Client: What stands out at this site?

Consultant: A tyrosine on a helix of the target, a periplasmic heavy metal sensor from Acidobacteriaceae, possibly just one domain of it. The starting nanobody meets that tyrosine with both CDR1 and CDR3. All structures and binding outcomes here are computed, not measured.

Client: The target sequence is: MTGNSTASGSSSGSGVQFGPPRRWWDDKSAMKTVGISSEQKKNMDAIFDANKPAILSSYQSFLKEQSKLSAISKNSQADKASLFAQIDAVNQARASLQKTVAQMYLEIRQVMSSQQIEKLEKLQ

The starting nanobody, numbered sequentially rather than by an antibody scheme, is: DVQLVESGGGSVQAGGSLRLSCAASGRTYSIQAVAWFRQAPGKEREFVVAIMWSGDTTSYADSVKGRFTISVDNAKDTVYLQMNSLKPEDTAVYYCAALGFRPRTLDPIVYWGLGTQVTVSS

Backbone model:
Amino acid sequence: MTGNSTASGSSSGSGVQFGPPRRWWDDKSAMKTVGISSEQKKNMDAIFDANKPAILSSYQSFLKEQSKLSAISKNSQADKASLFAQIDAVNQARASLQKTVAQMYLEIRQVMSSQQIEKLEKLQ
Amino acid sequence: DVQLVESGGGSVQAGGSLRLSCAASGRTYSIQAVAWFRQAPGKEREFVVAIMWSGDTTSYADSVKGRFTISVDNAKDTVYLQMNSLKPEDTAVYYCAALGFRPRTLDPIVYWGLGTQVTVSS
């Protein structure tokens, strides 16, 4: 761990995140352990490529809404309605980002056999 | 537990160029995307550009298209923003932000750098 954690965040394992939202199938060790074929990797690459624009767009929206909430939080004269509306907007953008990544995760898993999924879930 | 450090800011005359860097450290394997935002005095923080950590998918604000180029060097865990044809309206503090997710959940986490000042004189 090259970074010093000042919050809780102790990590178990190797520091490699296997599973969403990362392109875990690019890791040669994970690919070999799970038994991902070259054809499956190509399909996973295509799924990732198809989902990239929506992920990036959802990320931009989330950051934009967070920035707006931060600005409202610093305004001592912000009214309750404006603050609550912006909290809702942030949470809607958060959910959209989560759904976008979850959609890709589900599509990736549909390329895999149940045995491969089981092996993936055992990686740390 | 991702830390971002921006550098490369400074003062230039209009038409000049600067290259910003955003060096990531810590749990960089969790990073999915990086964006640059900027904030001019008295204005809200605004989106400039974003890139997938894979380096091949980008999105630019219209005001910077054709002038700014973002890239990733995964060997150094660093994102670069090449800014050409700079204008006085590009004057701002530039912040990088990284999107990560908590392990084993889909809870997004955003890490922000402290920012680097860019000043463009007419």
């Amino acid at each position: 761990m090259t970074g010093n954690s000042t919050a809780s965040g102790s990590s178990s394992g190797s520091g490699v995140q296997f599973g969403p939202p990362r392109r875990w199938w690019d890791d040669k060790s994970a690919m070999k352990t799970v038994g991902i074929s070259s054809e499956q990797k190509k399909n996973m690459d295509a799924i990732f490529d198809a989902n990239k624009p929506a992920i990036l767009s959802s990320y931009q929206s989330f950051l934009k809404e967070q920035s707006k909430l931060s600005a409202i939080s610093k305004n001592s004269q912000a009214d309750k309605a404006s603050l609550f509306a912006q909290i809702d907007a942030v949470n809607q953008a958060r959910a959209s980002l989560q759904k976008t990544v979850a959609q890709m995760y589900l599509e990736i898993r549909q390329v895999m056999s149940s045995q491969q999924i089981e092996k993936l879930e055992k990686l740390q | 537990d991702v830390q971002l450090v921006e550098s490369g800011g400074g003062s230039v005359q209009a038409g000049g160029s600067l290259r910003l860097s955003c060096a990531a450290s810590g749990r960089t394997y969790s990073i999915q995307a990086v964006a640059w935002f900027r904030q001019a005095p008295g204005k809200e923080r605004e989106f400039v550009v974003a890139i997938m950590w894979s380096g091949d998918t980008t999105s630019y604000a219209d005001s910077v298209k054709g002038r700014f180029t973002i890239s990733v060097d995964n060997a150094k865990d660093t994102v670069y923003l090449q800014m050409n044809s700079l204008k006085p309206e590009d004057t701002a503090v530039y912040y990088c932000a990284a999107l990560g997710f908590r392990p084993r959940t889909l809870d997004p986490i955003v890490y922000w750098g402290l920012g680097t000042q860019v000043t463009v004189s007419s």

The first step combines I to M at position 51 in CDR2 with R to S at position 102 in CDR3. Is that a stronger binder?

Consultant: No, it is predicted to be equivalent, so the starting design stays. Either residue at 51 only grazes target L56, and neither at 102 holds a steady contact. Elsewhere, gains at target R22 accompany losses at L56 and Y59, the tyrosine I mentioned.

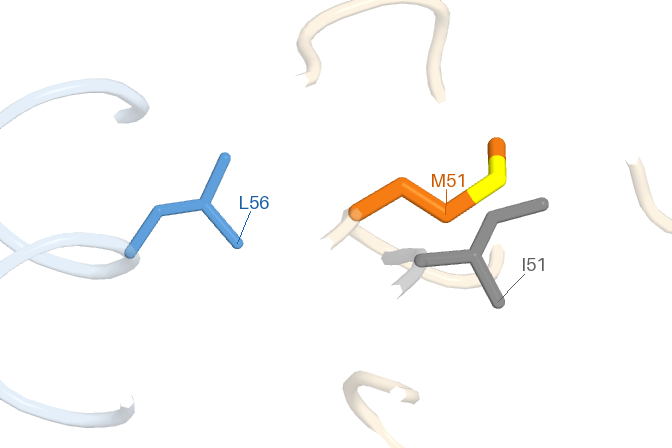
I to M at position 51 beside target L56, with the old side chain gray, the new one orange and target residues blue. Here and below, any dashes link polar atoms that lie close in one sampled model; the discussion ignores those that don't recur across predictions.

Client: Does L to A at position 99, in CDR3, make a poorer binder?

Consultant: No, a better one is predicted, and it becomes the best design so far. Leucine lies against target Y59 and L97, with a backbone hydrogen bond to Y59. Alanine keeps only the packing on Y59, but the pose shifts, bringing binder Q32 against Y59 and F37 against target K64. A smaller side chain may let the nanobody settle more comfortably.

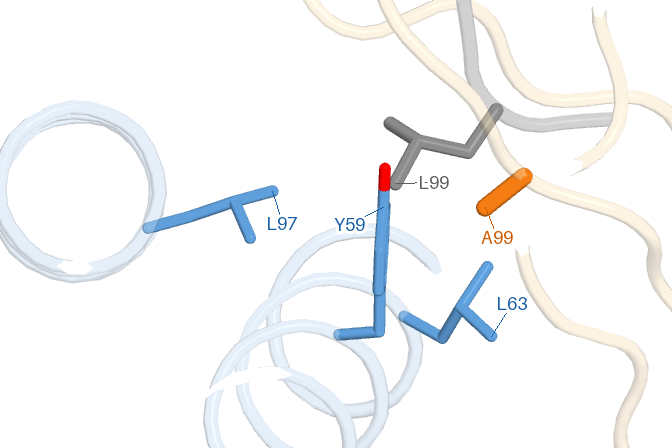
L to A at position 99, with target Y59, L63 and L97.

Client: Evaluate S to T at position 54, in CDR2: better, worse or equivalent?

Consultant: Better in the prediction, so it is carried forward. Serine only brushes target F48 and K52, whereas threonine rests against F48, and binder W53 gains contact with target R23. The added methyl group plausibly gives the aromatic ring a nonpolar partner.

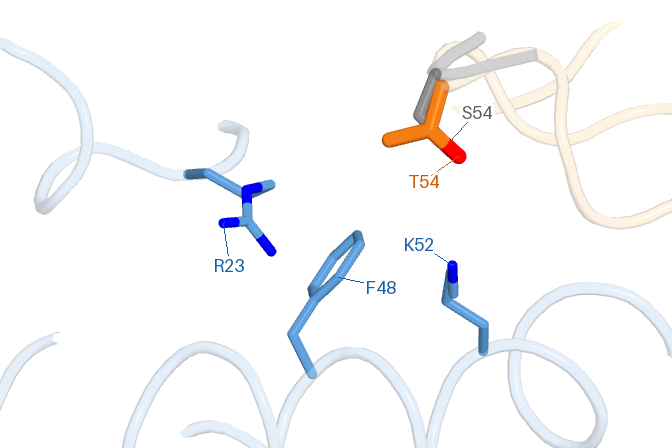
S to T at position 54, with target R23, F48 and K52.

Client: What happens to affinity with T to R at position 57, in CDR2?

Consultant: Predicted affinity falls sharply, so threonine stays. Both residues touch target K52 and L56, and arginine adds P53, but binder A50 loses target L56 and W53 loses R23. A long, positively charged side chain beside a lysine is a likely liability.

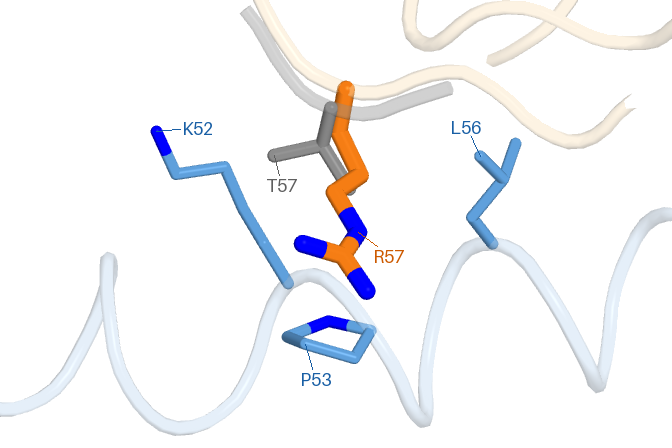
T to R at position 57, with target K52, P53 and L56.

Client: Following G to W at position 100, in CDR3, how does the binder compare?

Consultant: It is expected to bind worse than the best design so far, and is dropped. Tryptophan, like glycine, hardly reaches target Y59. Meanwhile binder I31 loses its backbone hydrogen bond to target R22, and W53 leaves R22 and R23. The bulk seems to disturb neighbouring loops.

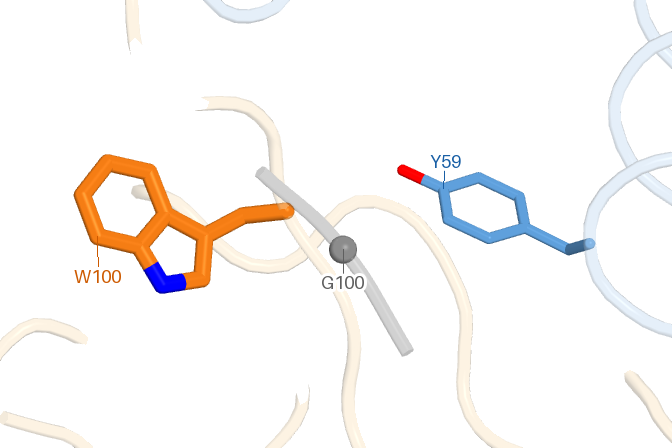
G to W at position 100, with target Y59.

Client: Does Q to Y at position 32, in CDR1, give a stronger binder?

Consultant: No, the model makes it weaker, so glutamine remains. Glutamine sits against target Y59, while tyrosine contacts P21 and I55 instead. The pose moves, and binder W53, T57 and A99 each give up a contact. The larger ring may not fit where glutamine does.

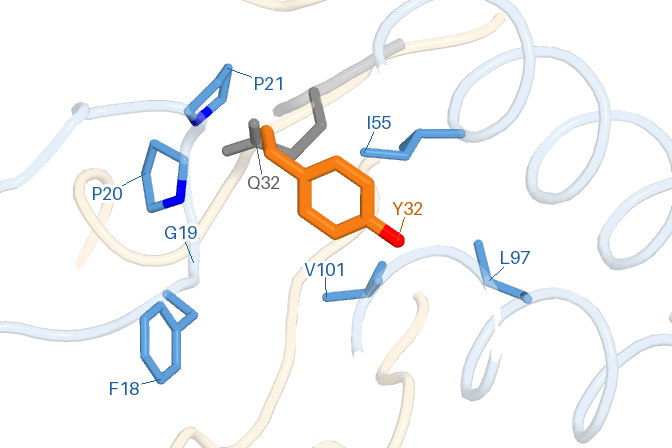
Q to Y at position 32, with target residues including P21 and I55.

Client: Is the variant with V to N at position 110, in CDR3, a poorer binder?

Consultant: No, it is computed to be equivalent, and valine is kept. Valine touches target F62 and L63; asparagine touches F62 and Q66, while binder W112 picks up L63. Contacts with target R22 and R23 are lost too. This spot borders both nonpolar and polar residues, which may explain its tolerance.

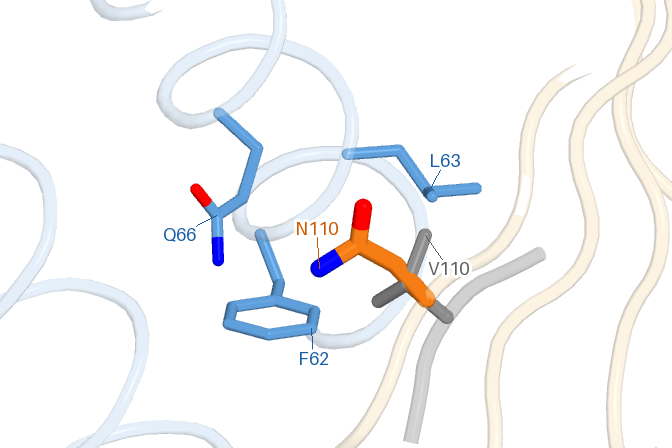
V to N at position 110, with target F62, L63 and Q66.

Client: Evaluate T to M at position 28 in CDR1, together with P to I at position 108 in CDR3.

Consultant: A better binder by prediction, and both replacements enter the best design so far. Position 28 keeps its backbone hydrogen bond to target R22. Isoleucine retains proline's contacts with target F62, R94 and L97 and adds Q98. Binder Q32 now hydrogen-bonds to target Y59, and M52 and W53 reach F48, though some packing elsewhere goes. Isoleucine plausibly fills its patch well, but neither replacement can take the credit alone.

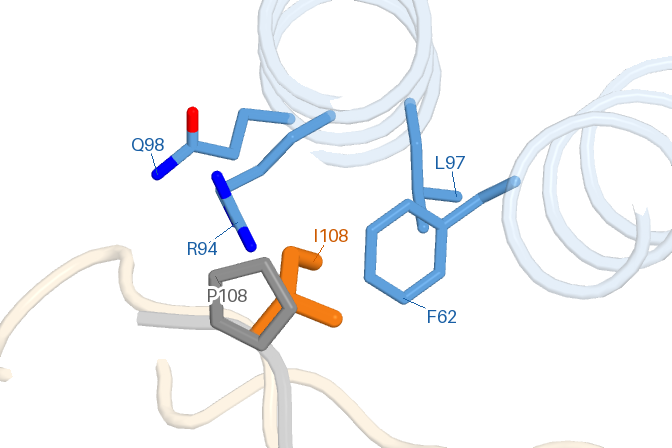
P to I at position 108, with target F62, R94, L97 and Q98.

Client: What does Y to P at position 29, in CDR1, do to affinity?

Consultant: Modelled affinity drops steeply, so tyrosine stays. Its ring lies against target P21, whereas proline finds no lasting partner. The pose changes, and hydrogen bonds go from binder M28 and I31 to target R22, and from Q32 to Y59. Proline restricts the backbone and lacks an amide hydrogen, so it may reshape CDR1.

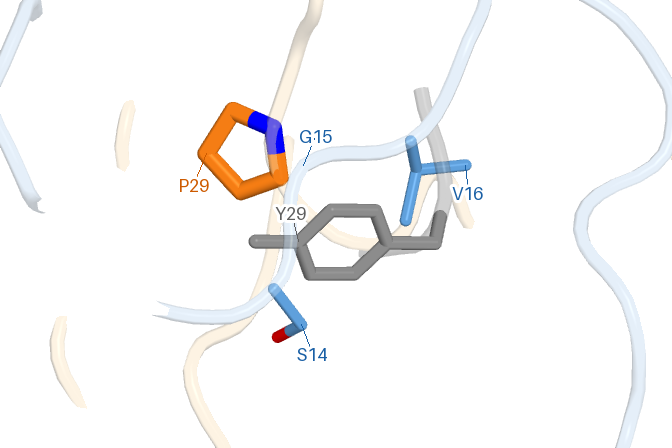
Y to P at position 29, with the old binder laid onto the new pose and target S14, G15 and V16 drawn.

Client: After T to L at position 54 and G to R at position 100, how does it compare?

Consultant: It is predicted to bind far worse, and neither is kept. Threonine's packing on target F48 and glycine's faint touch on Y59 vanish, with neither newcomer holding a contact. The binder shifts and loses those same CDR1 hydrogen bonds. Either larger side chain could be responsible.

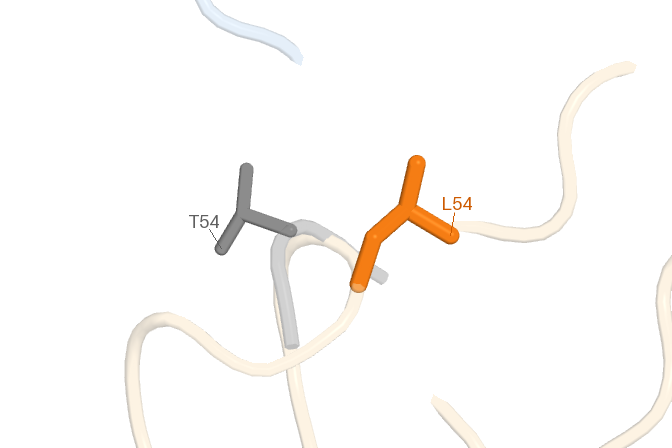
T to L at position 54, with the old binder laid onto the new pose and no target residue near enough to draw.

Client: Is the variant with I to L at position 108 a stronger binder?

Consultant: No, it is predicted to be much weaker, so isoleucine remains. Leucine keeps target F62 and L97 but misses R94 and Q98, and binder W53 loses target F48. The two side chains are isomers, so shape probably matters: isoleucine branches nearer the backbone and covers more of this patch.

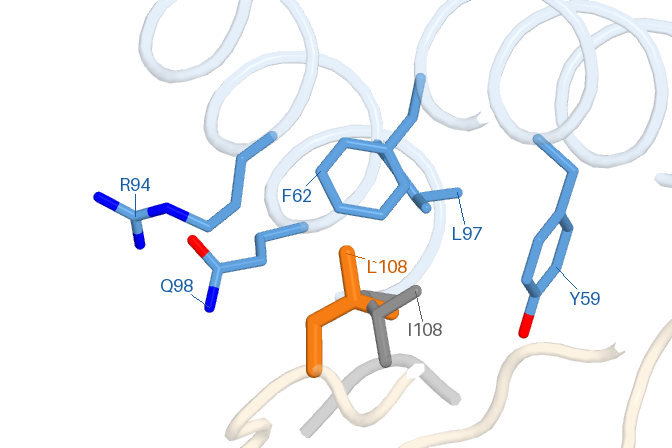
I to L at position 108, with target Y59, F62, R94, L97 and Q98.

Client: Does A to L at position 99, restoring the starting residue, make a poorer binder?

Consultant: Yes, poorer in the model, and alanine is retained. Both rest on target Y59. Leucine regains its backbone hydrogen bond there and its contact with L97, but binder Q32 and F101 lose their hydrogen bonds to Y59. Both directions of this replacement favor alanine, suggesting that leucine's extra contacts come at its neighbours' expense.

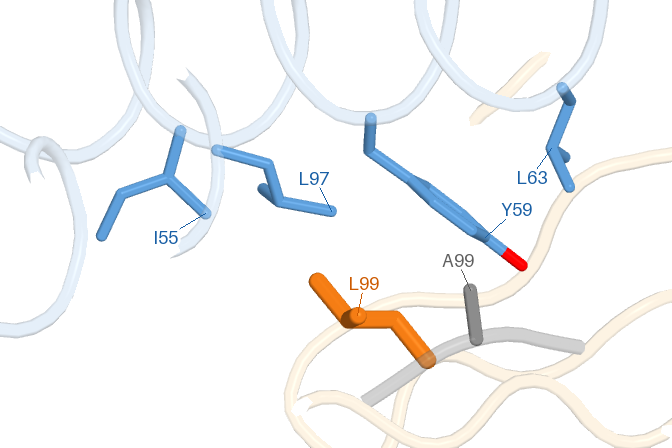
A to L at position 99, with target I55, Y59, L63 and L97.

Client: How would you rate S to D at position 30, in CDR1?

Consultant: Equivalent, as computed, so serine stays. Both only skim target P21, and no other contacts change. The position probably faces mostly solvent, where a negative charge makes little difference.

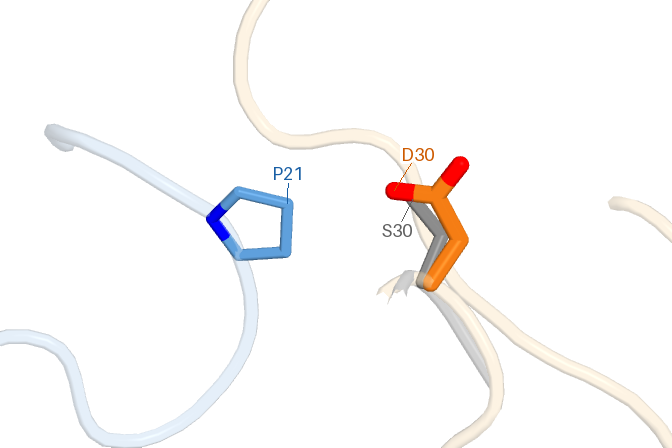
S to D at position 30, with target P21.

Client: What happens to affinity with T to W at position 58 in CDR2, plus F to A at position 101 in CDR3?

Consultant: Expected affinity falls a long way, and both are discarded. Position 58 is barely in reach of target L56 either way. Alanine at 101 keeps the backbone hydrogen bond to target Y59 but loses the ring's packing on V101 and Y105. The pose shifts, with binder W53 leaving target F48 and P103 leaving F18. Losing the ring is a plausible cause, though the tryptophan may contribute.

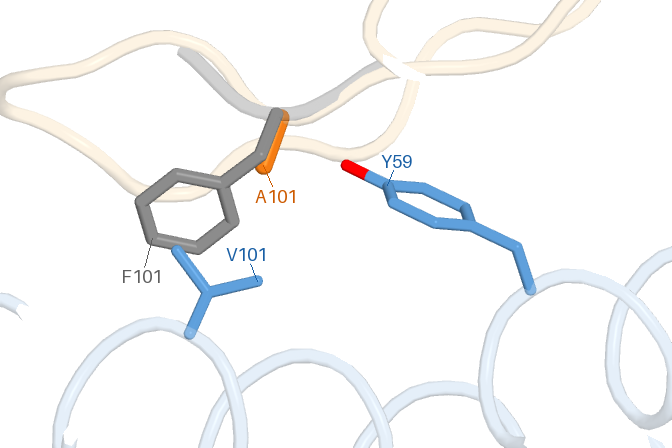
F to A at position 101, with the old binder laid onto the new pose and target Y59 and V101 drawn.

Client: Following L to S at position 106, in CDR3, how does binding compare?

Consultant: The prediction is far worse binding, so leucine stays. Serine preserves the backbone hydrogen bond to target Q98 but loses leucine's contact with F18. The pose moves, and binder I31 loses its hydrogen bond to target R22. A small polar side chain probably cannot replace leucine's nonpolar surface against that ring.

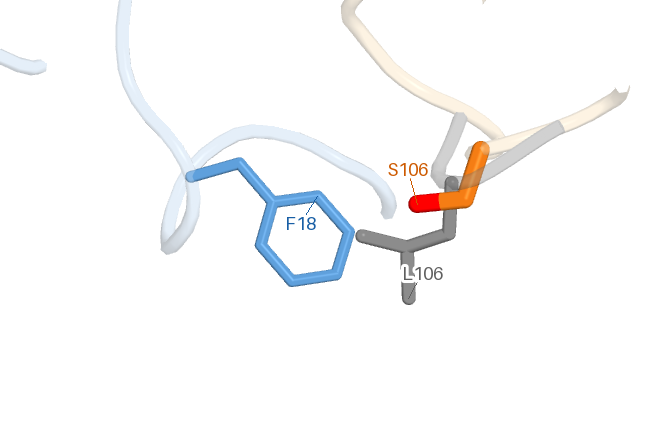
L to S at position 106, with target F18.

Client: Does G to F at position 100 give a stronger binder?

Consultant: No, a far weaker one is predicted, and glycine stays. Glycine grazes target Y59, while phenylalanine makes no stable contact. Binder Q32 and F101 lose their hydrogen bonds to Y59, and M52 leaves target F48. As with tryptophan and possibly arginine, the loop may lack room or need a backbone shape that suits glycine.

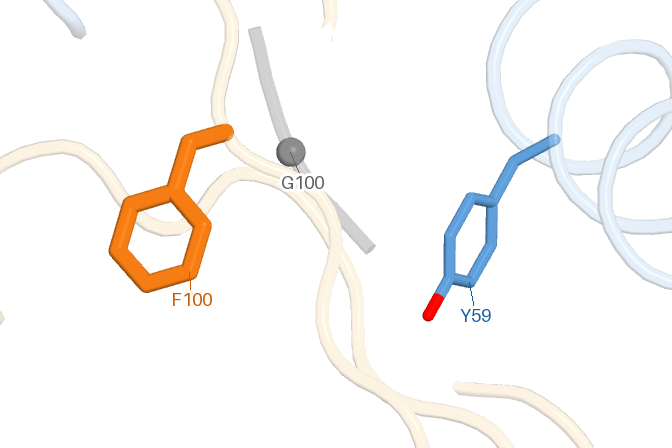
G to F at position 100, with target Y59.

Client: Is the variant with T to G at position 54 a poorer binder?

Consultant: Yes, much poorer by prediction, so threonine is kept. Glycine loses the contact with target F48, and neighbouring binder W53 comes away from both F48 and R23. Threonine may steady this loop as well as touching the ring, something serine seems to do less well.

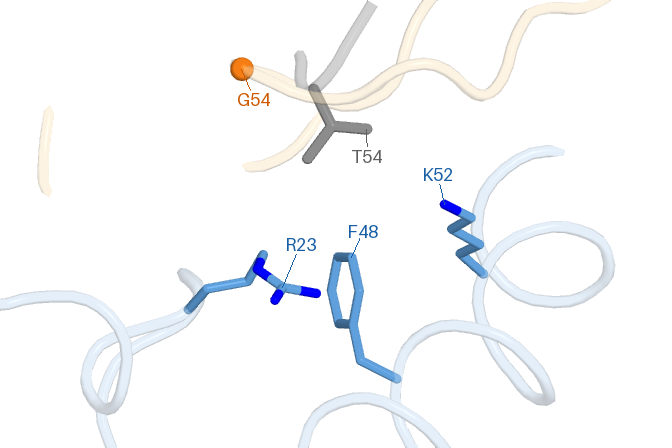
T to G at position 54, with target R23, F48 and K52.

Client: Which design comes out best overall?

Consultant: The one with T to M at position 28, S to T at position 54, L to A at position 99 and P to I at position 108. It is predicted to bind far better than the start, with a confidently modelled interface.

Its sequence is: DVQLVESGGGSVQAGGSLRLSCAASGRMYSIQAVAWFRQAPGKEREFVVAIMWTGDTTSYADSVKGRFTISVDNAKDTVYLQMNSLKPEDTAVYYCAAAGFRPRTLDIIVYWGLGTQVTVSS

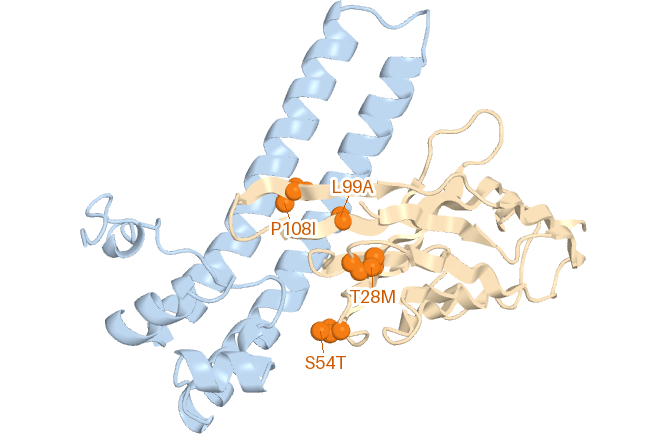
The whole final complex, with the target pale blue, the binder pale orange and side chains that differ from the start as orange spheres.

Client: So what does this target want from a binder?

Consultant: The predictions favor a close, uncrowded fit around target Y59: glutamine at binder position 32 for a hydrogen bond, alanine at 99, and glycine at 100. They favor nonpolar side chains further along CDR3, with isoleucine at 108 against target F62, R94, L97 and Q98, leucine at 106 against F18, and probably phenylalanine at 101 against V101 and Y105.

In CDR2, they favor threonine at 54, joining binder M52 and W53 around target F48. In CDR1, they favor tyrosine at 29 against target P21, with backbone hydrogen bonds to R22 on either side. Binder positions 30, 51, 102 and 110 tolerate the replacements tried.

They disfavor bulk at binder positions 32, 99 and 100, proline at 29, glycine at 54, serine at 106, leucine at 108, and arginine at 57 beside target K52. A residue that makes more contacts of its own can still lower predicted affinity, apparently by costing its neighbours theirs.